The binder covers a surface of D-alanyl-D-alanine dipeptidase made mostly of loops, one of them rich in proline, with smaller contributions from helices and a strand. It is a nanobody of 117 residues, numbered here sequentially along the chain, as is the target.

Target sequence: MPIFTRRVRALAVTLAATAGLAVPMPAQAAPSKAFVALSDVAPSILQDIRYDTRHNFVGRRIDGYRQPLCILTRQAAEGLRKAQAELLRQGYTLKVYDCYRPQRAVDHFVRWAKDLADEKMKAEFYPDVAKDRLFADGYIAEKSGHSRGSTMDLTLVRLPPPFQRPYVPGEPLQACFAPRDQRFPDNTVDMGTGYDCFDPLAHTDNPAITGTARQHRDLLRSTMAAAGFRNLPEEWWHFTLNGEPFPDTYFDFPVSRGSLH

Starting nanobody: QVQLQESGGGLVQAGGSLRLSCAASGSSIKDYTVGWYRQAPGKQRELVAVIIADVTYYADSVKGRFTISRDNAKNTVYLQMDSLRPEDTAVYYCNALRIQNVTLSYWGQGTQVTVSS

Co-folded model of the target and the binder:
């Protein structure tokens, strides 16, 4: 809904929207030229696309991920290029964990959250949160800003990037808020928790985060802010472009190069 | 999977130059972060230089003397070493870390560089 969606707010008084099919609706295809693969815009940014793997809070590849790609609106990808250029001068590179997330992936999280017997990844990602509270406490929601195309989850990695051993499904899990030398050895700089840690320690300004982890969170946030992104206070890794081009659309095309045109 | 083959090491007088090559096969080298590392006897392996896409980064000890570059047509990363010093004596290794999968890292076999005074 390219022109009509952009003009609906200007013409909100007369929504000449078609009966019963007006909106908001999940877009099934990317608008022409609106979305890019991040690797085509900022090829030095590392990628560790967790929802295309079994190393995530569900424990399997998430619906809608067909390739380990970071897809973003062109504007968000350009913002990340700016942030990356600054970080490279300082001896860091960005690493993305997730970018555009199709609505079907979010729906998968909702179904998983309601399946209370499935706790296979609890020991790492939500050891202190009862699963029947994940939805109620806001860790799992029915809509995600990631589906609008200008939100990403990311971290910093020092140059040269250290090797990151693969996750082996079924290995003993370590809590995402454990001391750094006991967590899964993600090649990230120390952020005080692992990625997707459903715990108050993941809140960006949590006062228990001190030392180098505090410095790393502050560096990431200030660099991203200078590039036009805002942080979600509950998640140190989560950033959204200010002035998103699609602020009211939750897309549902698969994560695949075939979705880009 | 990428296989890496270093070459170009040898014996050189202080003040001299060498060019190391890291030839890749099996994958395109442009899809990797490529670094040169060195290990002198009794010391830990240390970073020398890294190239990611078109960005280069150097250890302070070699900055201004060494240059890392990539030739995509030849699928090769180079380390040009100028103004060599005896403390540059080491085995030099190249490493490739896949940009789109950080769990895929590959090492070459190493090439000896010896700088005589």
């Amino acid at each position: 809904m390219p022109i009509f969606t952009r003009r609906v707010r200007a013409l909100a008084v007369t929504l000449a929207a078609t009966a019963g099919l007006a909106v908001p609706m999940p877009a099934q295809a990317a608008p022409s030229k609106a979305f890019v693969a991040l690797s085509d815009v900022a090829p030095s940014i590392l990628q560790d696309i967790r929802y295309d793997t079994r190393h995530n809070f569900v424990g399997r590849r998430i619906d809608g991920y067909r390739q380990p790609l970071c897809i973003l609106t062109r504007q968000a990808a350009e913002g990340l290029r700016k942030a990356q250029a600054e970080l490279l001068r300082q001896g860091y590179t960005l690493k993305v964990y997730d970018c555009y997330r199709p609505q079907r992936a979010v729906d998968h999280f909702v179904r998983w959250a309601k399946d209370l017997a499935d706790e296979k990844m609890k020991a790492e990602f939500y050891p202190d949160v009862a699963k029947d509270r994940l939805f109620a406490d806001g860790y799992i929601a029915e809509k995600s800003g990631h589906s609008r195309g200008s939100t990403m989850d990311l971290t910093l990695v020092r140059l040269p990037p250290p090797f990151q051993r693969p996750y082996v499904p079924g290995e003993p899990l370590q809590a995402c808020f454990a001391p750094r030398d006991q967590r899964f050895p993600d090649n990230t700089v120390d952020m005080g928790t692992g990625y997707d840690c459903f715990d108050p320690l993941a809140h960006t300004d949590n006062p228990a985060i001190t030392g180098t982890a505090r410095q790393h969170r502050d560096l990431l946030r200030s660099t991203m802010a200078a590039a036009g992104f805002r942080n979600l206070p509950e998640e140190w890794w989560h950033f959204t472009l200010n002035g998103e081009p699609f602020p009211d659309t939750y897309f549902d095309f698969p994560v695949s190069r075939g979705s880009l045109h | 999977q990428v296989q890496l083959q270093e070459s170009g090491g040898g014996l050189v007088q202080a003040g001299g130059s060498l060019r190391l090559s890291c030839a890749a096969s099996g994958s395109s080298i442009k899809d990797y972060t490529v670094g040169w590392y060195r290990q002198a006897p009794g010391k830990q392996r240390e970073l020398v230089a890294v190239i990611i896409a078109d960005v280069t980064y150097y250890a302070d000890s070699v900055k201004g003397r060494f240059t890392i570059s990539r030739d995509n047509a030849k699928n090769t990363v180079y380390l040009q070493m100028d103004s060599l010093r005896p403390e540059d004596t080491a085995v030099y290794y190249c490493n490739a870390l896949r940009i789109q999968n950080v769990t895929l890292s590959y090492w070459g076999q190493g090439t000896q560089v010896t700088v005589s005074s």

The nanobody's CDR3 lies along the target's L46 to D48 and F163 to P166, while CDR2 reaches P43, S44, L88 and L159. Between these areas, the target's P160 and P161 meet several parts of the binder.

All structures and effects on binding described here come from computation, and none is an experimental measurement. Each design makes one edit to the incumbent, the best design so far, and is compared with it.

## Design 1: T33V

The binder's T33, in CDR1, rests against the target's P161. Replacing it with valine is predicted to strengthen binding, and T33V is carried forward. V33 keeps the same contact. The edit exchanges a hydroxyl for a methyl group with little change in shape, which probably suits the nonpolar proline ring.

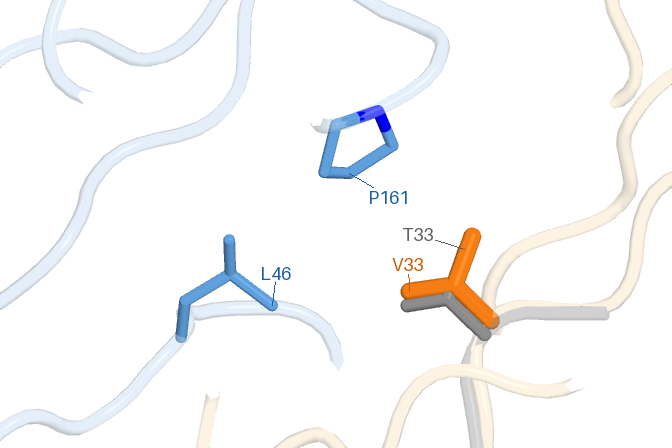
T33V beside the target's L46 and P161, with the old side chain in gray, the new one in orange and target residues in blue. Each close-up shows one of several predicted models, with close polar atoms joined by dashes; the text counts only contacts that most of the models share.

## Design 2: L97V

L97, in the binder's CDR3, also lies against the target's P161. With valine here, predicted binding weakens sharply, so the incumbent stays. V97 has no lasting contact with the target. It is still hydrophobic, but apparently too short to reach the proline.

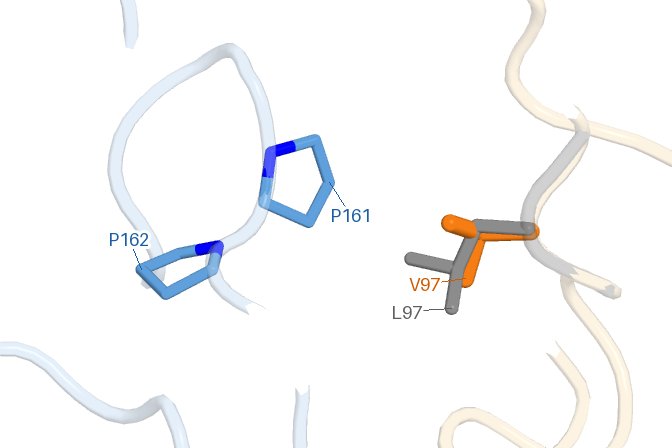
L97V with the target's P161 and P162.

## Design 3: Y57L

In the incumbent, Y57 of CDR2 only grazes the target's L159. The edit is predicted to strengthen binding, making T33V+Y57L the new incumbent. L57 settles against L159, suggesting that a branched aliphatic side chain fits this spot better than a larger, flat ring.

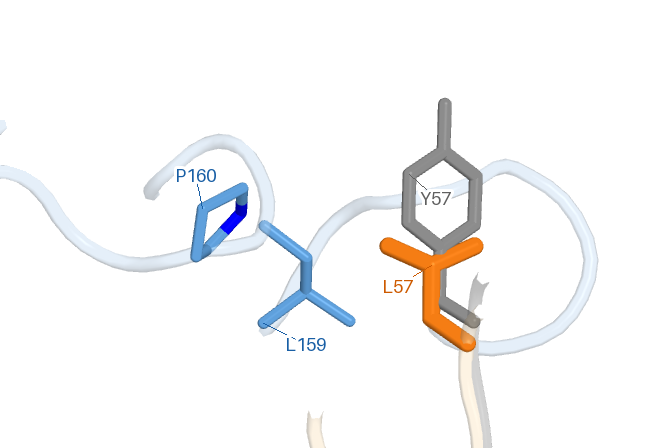
Y57L with the target's L159 and P160.

## Design 4: T103V

The binder's T103, in CDR3, sits against the target's R165 and P166. Valine is predicted to weaken binding greatly and is not kept. V103 retains both contacts and adds the target's Q164, so lost packing does not explain the result. The threonine hydroxyl may suit these more polar surroundings, although no hydrogen bond from it is identified.

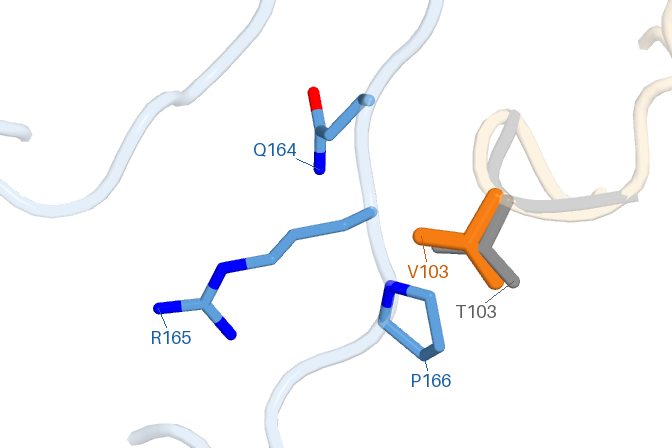
T103V with the target's Q164, R165 and P166.

## Design 5: S105T

S105 of CDR3 touches the target's F163. Threonine leaves predicted binding about the same, and the incumbent keeps its serine. T105 also meets F163, so there seems to be room for the added methyl group but little to gain from it.

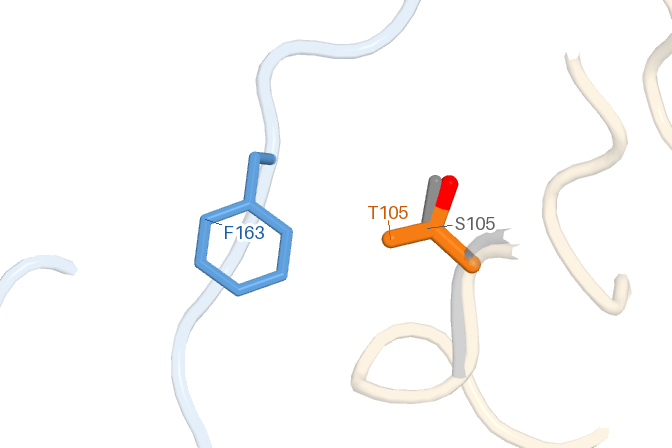
S105T with the target's F163.

## Design 6: L97N

This edit puts asparagine in place of the binder's L97, which presses on the target's P161. The model predicts much weaker binding, and leucine stays. N97 only brushes P161, and a contact gained between the binder's A53 and the target's P43 does not compensate. Taken with L97V, this suggests that the position needs both reach and a nonpolar tip.

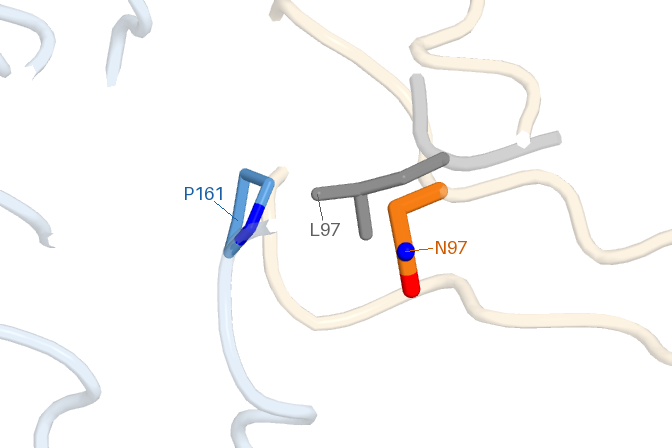
L97N with the target's P161.

## Design 7: V55G

The binder's V55, in CDR2, leans on the target's L88. Removing the side chain makes little difference to predicted binding, and the incumbent is unchanged. G55 makes no persistent target contact. The contact between V55 and L88 therefore appears to contribute little, even though it pairs hydrophobic residues.

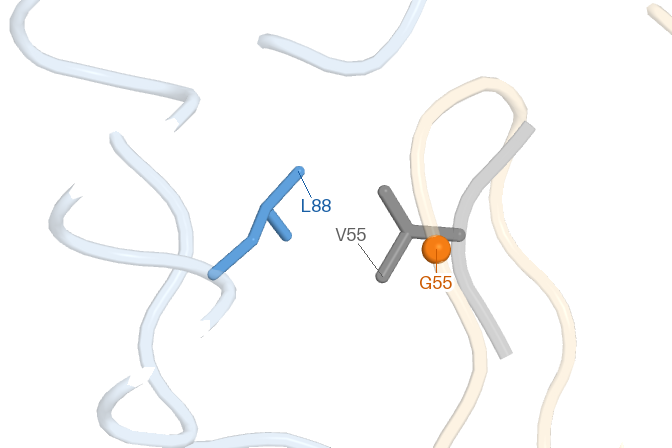
V55G with the target's L88.

## Design 8: I52D

I52 of CDR2 lies against the target's S44. Aspartate is predicted to weaken binding severely and is dropped. The variant cannot be placed on the target with confidence, so its contacts are unknown. One plausible cost is burying a charge where a hydrophobic side chain used to fit.

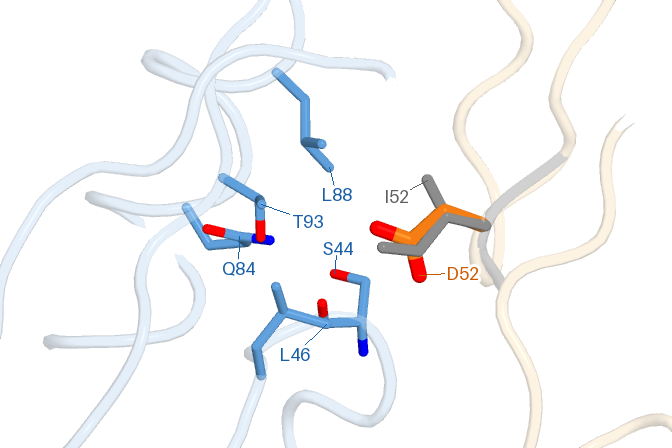
I52D laid onto the earlier design's pose, with the target's S44, L46, Q84, L88 and T93.

## Design 9: T103L

Leucine replaces the binder's T103 at its contact with the target's R165 and P166. A large loss of binding is predicted, and the incumbent stands. L103 touches Q164 instead of those residues, and the neighboring binder residue V102 loses its contact with the target's K95. Besides lacking the hydroxyl, leucine may be bulky enough to shift this part of CDR3.

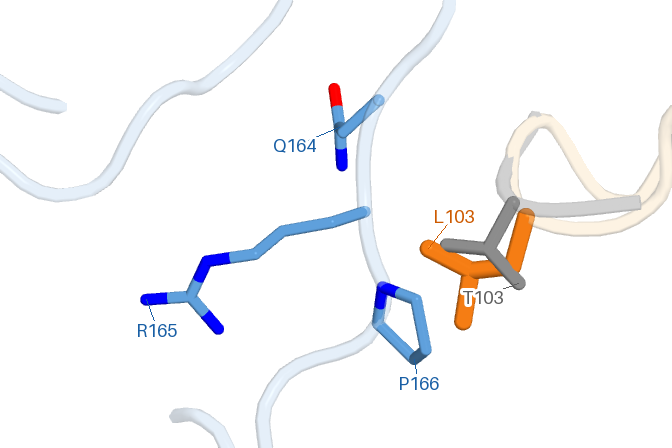
T103L with the target's Q164, R165 and P166.

## Design 10: T103M

Here the binder's T103, which meets the target's R165 and P166, becomes methionine. This is predicted to weaken binding, and threonine remains. M103 keeps P166 but loses R165, while elsewhere the binder's I52 gains the target's L159. The penalty is smaller than with valine or leucine, perhaps because an unbranched, flexible chain is easier to accommodate.

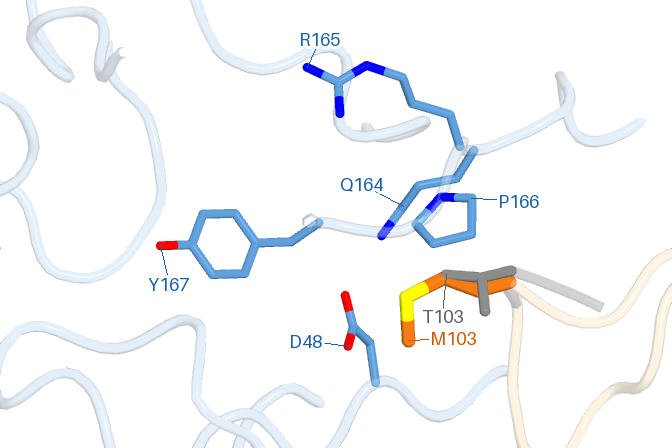
T103M with the target's D48, Q164, R165, P166 and Y167.

## Design 11: I99A

I99 of CDR3 rests on the target's L46, and its backbone forms a hydrogen bond with the backbone of the target's Q47. Predicted binding is essentially unchanged with alanine, so the edit is not carried forward. A99 loses L46 but preserves the hydrogen bond. Elsewhere, the binder's I52 gains the target's L88 and L159, and the binder's Q100 packs against the target's S39. Either the isoleucine side chain matters little or these gains offset its loss.

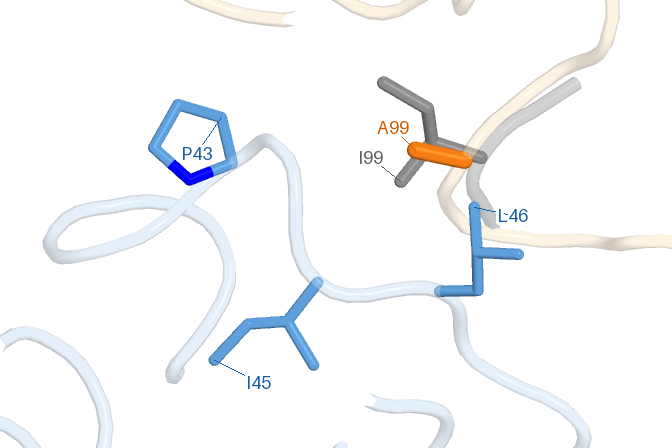
I99A with the target's P43, I45 and L46.

## Design 12: T103A

Alanine shortens the binder's T103, the residue against the target's R165 and P166. The prediction is weaker binding, which leaves the incumbent in place. A103 reaches only P166. Since smaller, similarly sized and larger replacements all fall short, size alone is an unlikely explanation. All lack the hydroxyl, which points to a role for polarity without proving it.

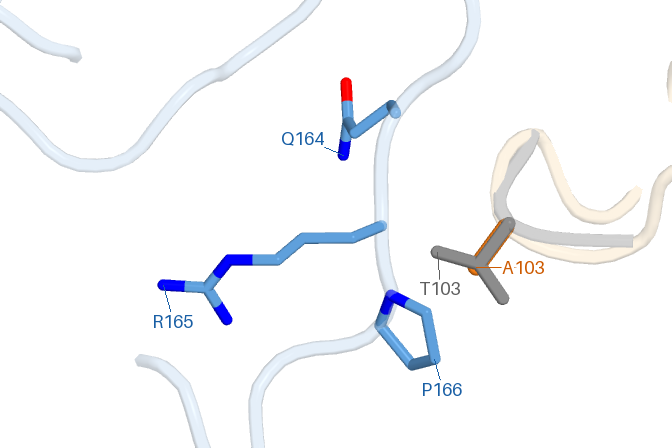
T103A with the target's Q164, R165 and P166.

## Design 13: I52H

Histidine takes the place of the binder's I52, next to the target's S44. Binding is predicted to weaken greatly, and isoleucine is retained. As with aspartate, no reliable bound arrangement emerges, so there are no contacts to interpret. Histidine is largely neutral, which suggests that the trouble extends beyond charge to polarity or the loss of isoleucine's shape.

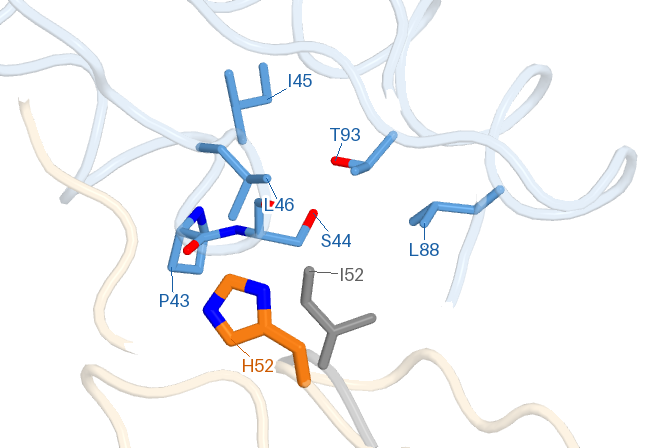
I52H laid onto the earlier design's pose, with the target's P43, S44, I45, L46, L88 and T93.

## Design 14: V50W

V50 of CDR2 sits against the target's P160. Tryptophan is predicted to weaken binding and is set aside. W50 spreads across L159, P160 and P161, so the broader contact brings no net benefit. The large ring may crowd a loop that the binder's V33, L47, L57 and L97 already touch.

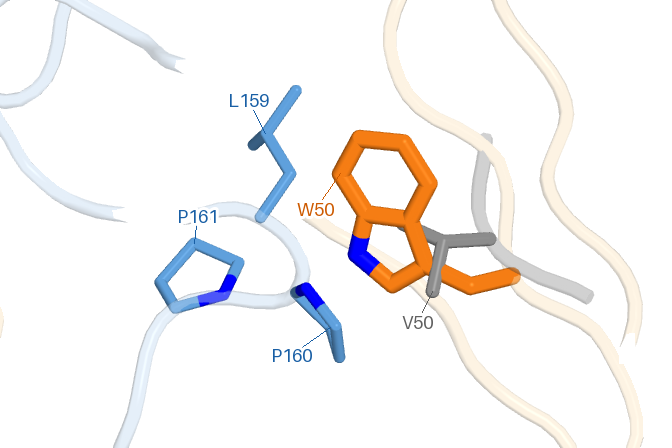
V50W with the target's L159, P160 and P161.

## Design 15: A53V

In the incumbent, A53 of CDR2 makes only a glancing contact with the target's S44. Valine is predicted to strengthen binding and is adopted. V53 packs against both P43 and S44, its extra methyl groups probably filling space that alanine leaves open.

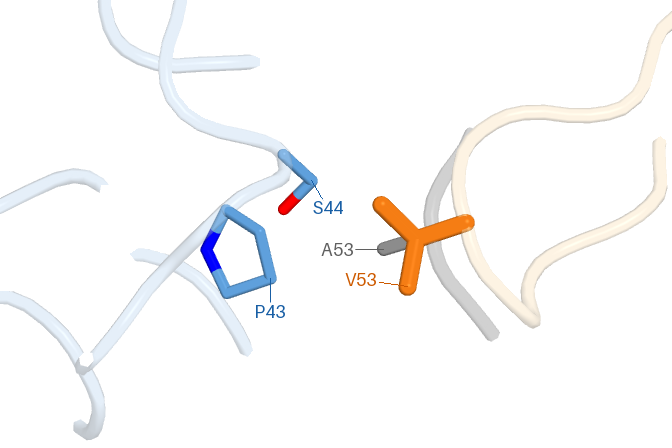
A53V with the target's P43 and S44.

## What this target wants

The best design overall is T33V+Y57L+A53V. It is predicted to bind far more strongly than the starting nanobody, and its interface is modelled with confidence.

Final nanobody: QVQLQESGGGLVQAGGSLRLSCAASGSSIKDYVVGWYRQAPGKQRELVAVIIVDVTLYADSVKGRFTISRDNAKNTVYLQMDSLRPEDTAVYYCNALRIQNVTLSYWGQGTQVTVSS

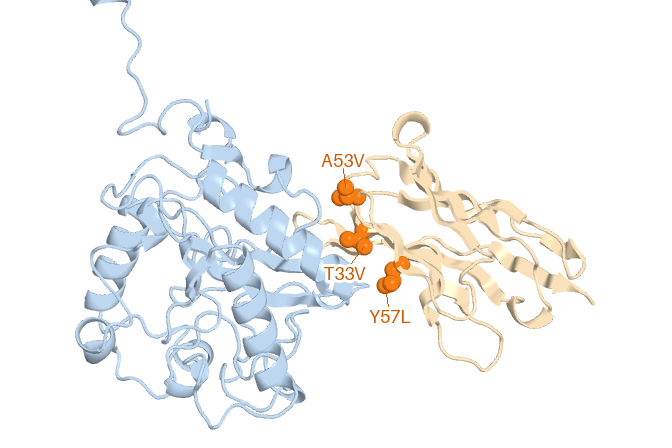
The final complex, with the target in pale blue, the binder in pale orange and the side chains that differ from the start as orange spheres.

The predictions favor closely fitted aliphatic side chains around the target's L159 to P161. On the binder, that means valine at 33, leucine at 57 and leucine at 97, with valine preferred to tryptophan at 50. Near the target's P43 and S44, they favor isoleucine at binder position 52 and valine at 53. Against the target's R165 and P166, threonine at binder position 103 outperforms every nonpolar replacement tried.

Binder positions 52, 97 and 103 appear to carry the interface, since they are the most sensitive to change. Positions 55, 99 and 105 each tolerate the one edit tried, although the backbone hydrogen bond from 99 to the target's Q47 persists and may still matter. The binder's L47 touches the target's P160, and its V102 touches the target's L46, D48, K95 and Q164, but neither is tested.

The predictions argue against a polar residue at binder position 52, a shorter or polar one at 97, a bulky ring at 50 and a nonpolar one at 103. They favor modest adjustments of fit over simply adding hydrophobic surface or contacts.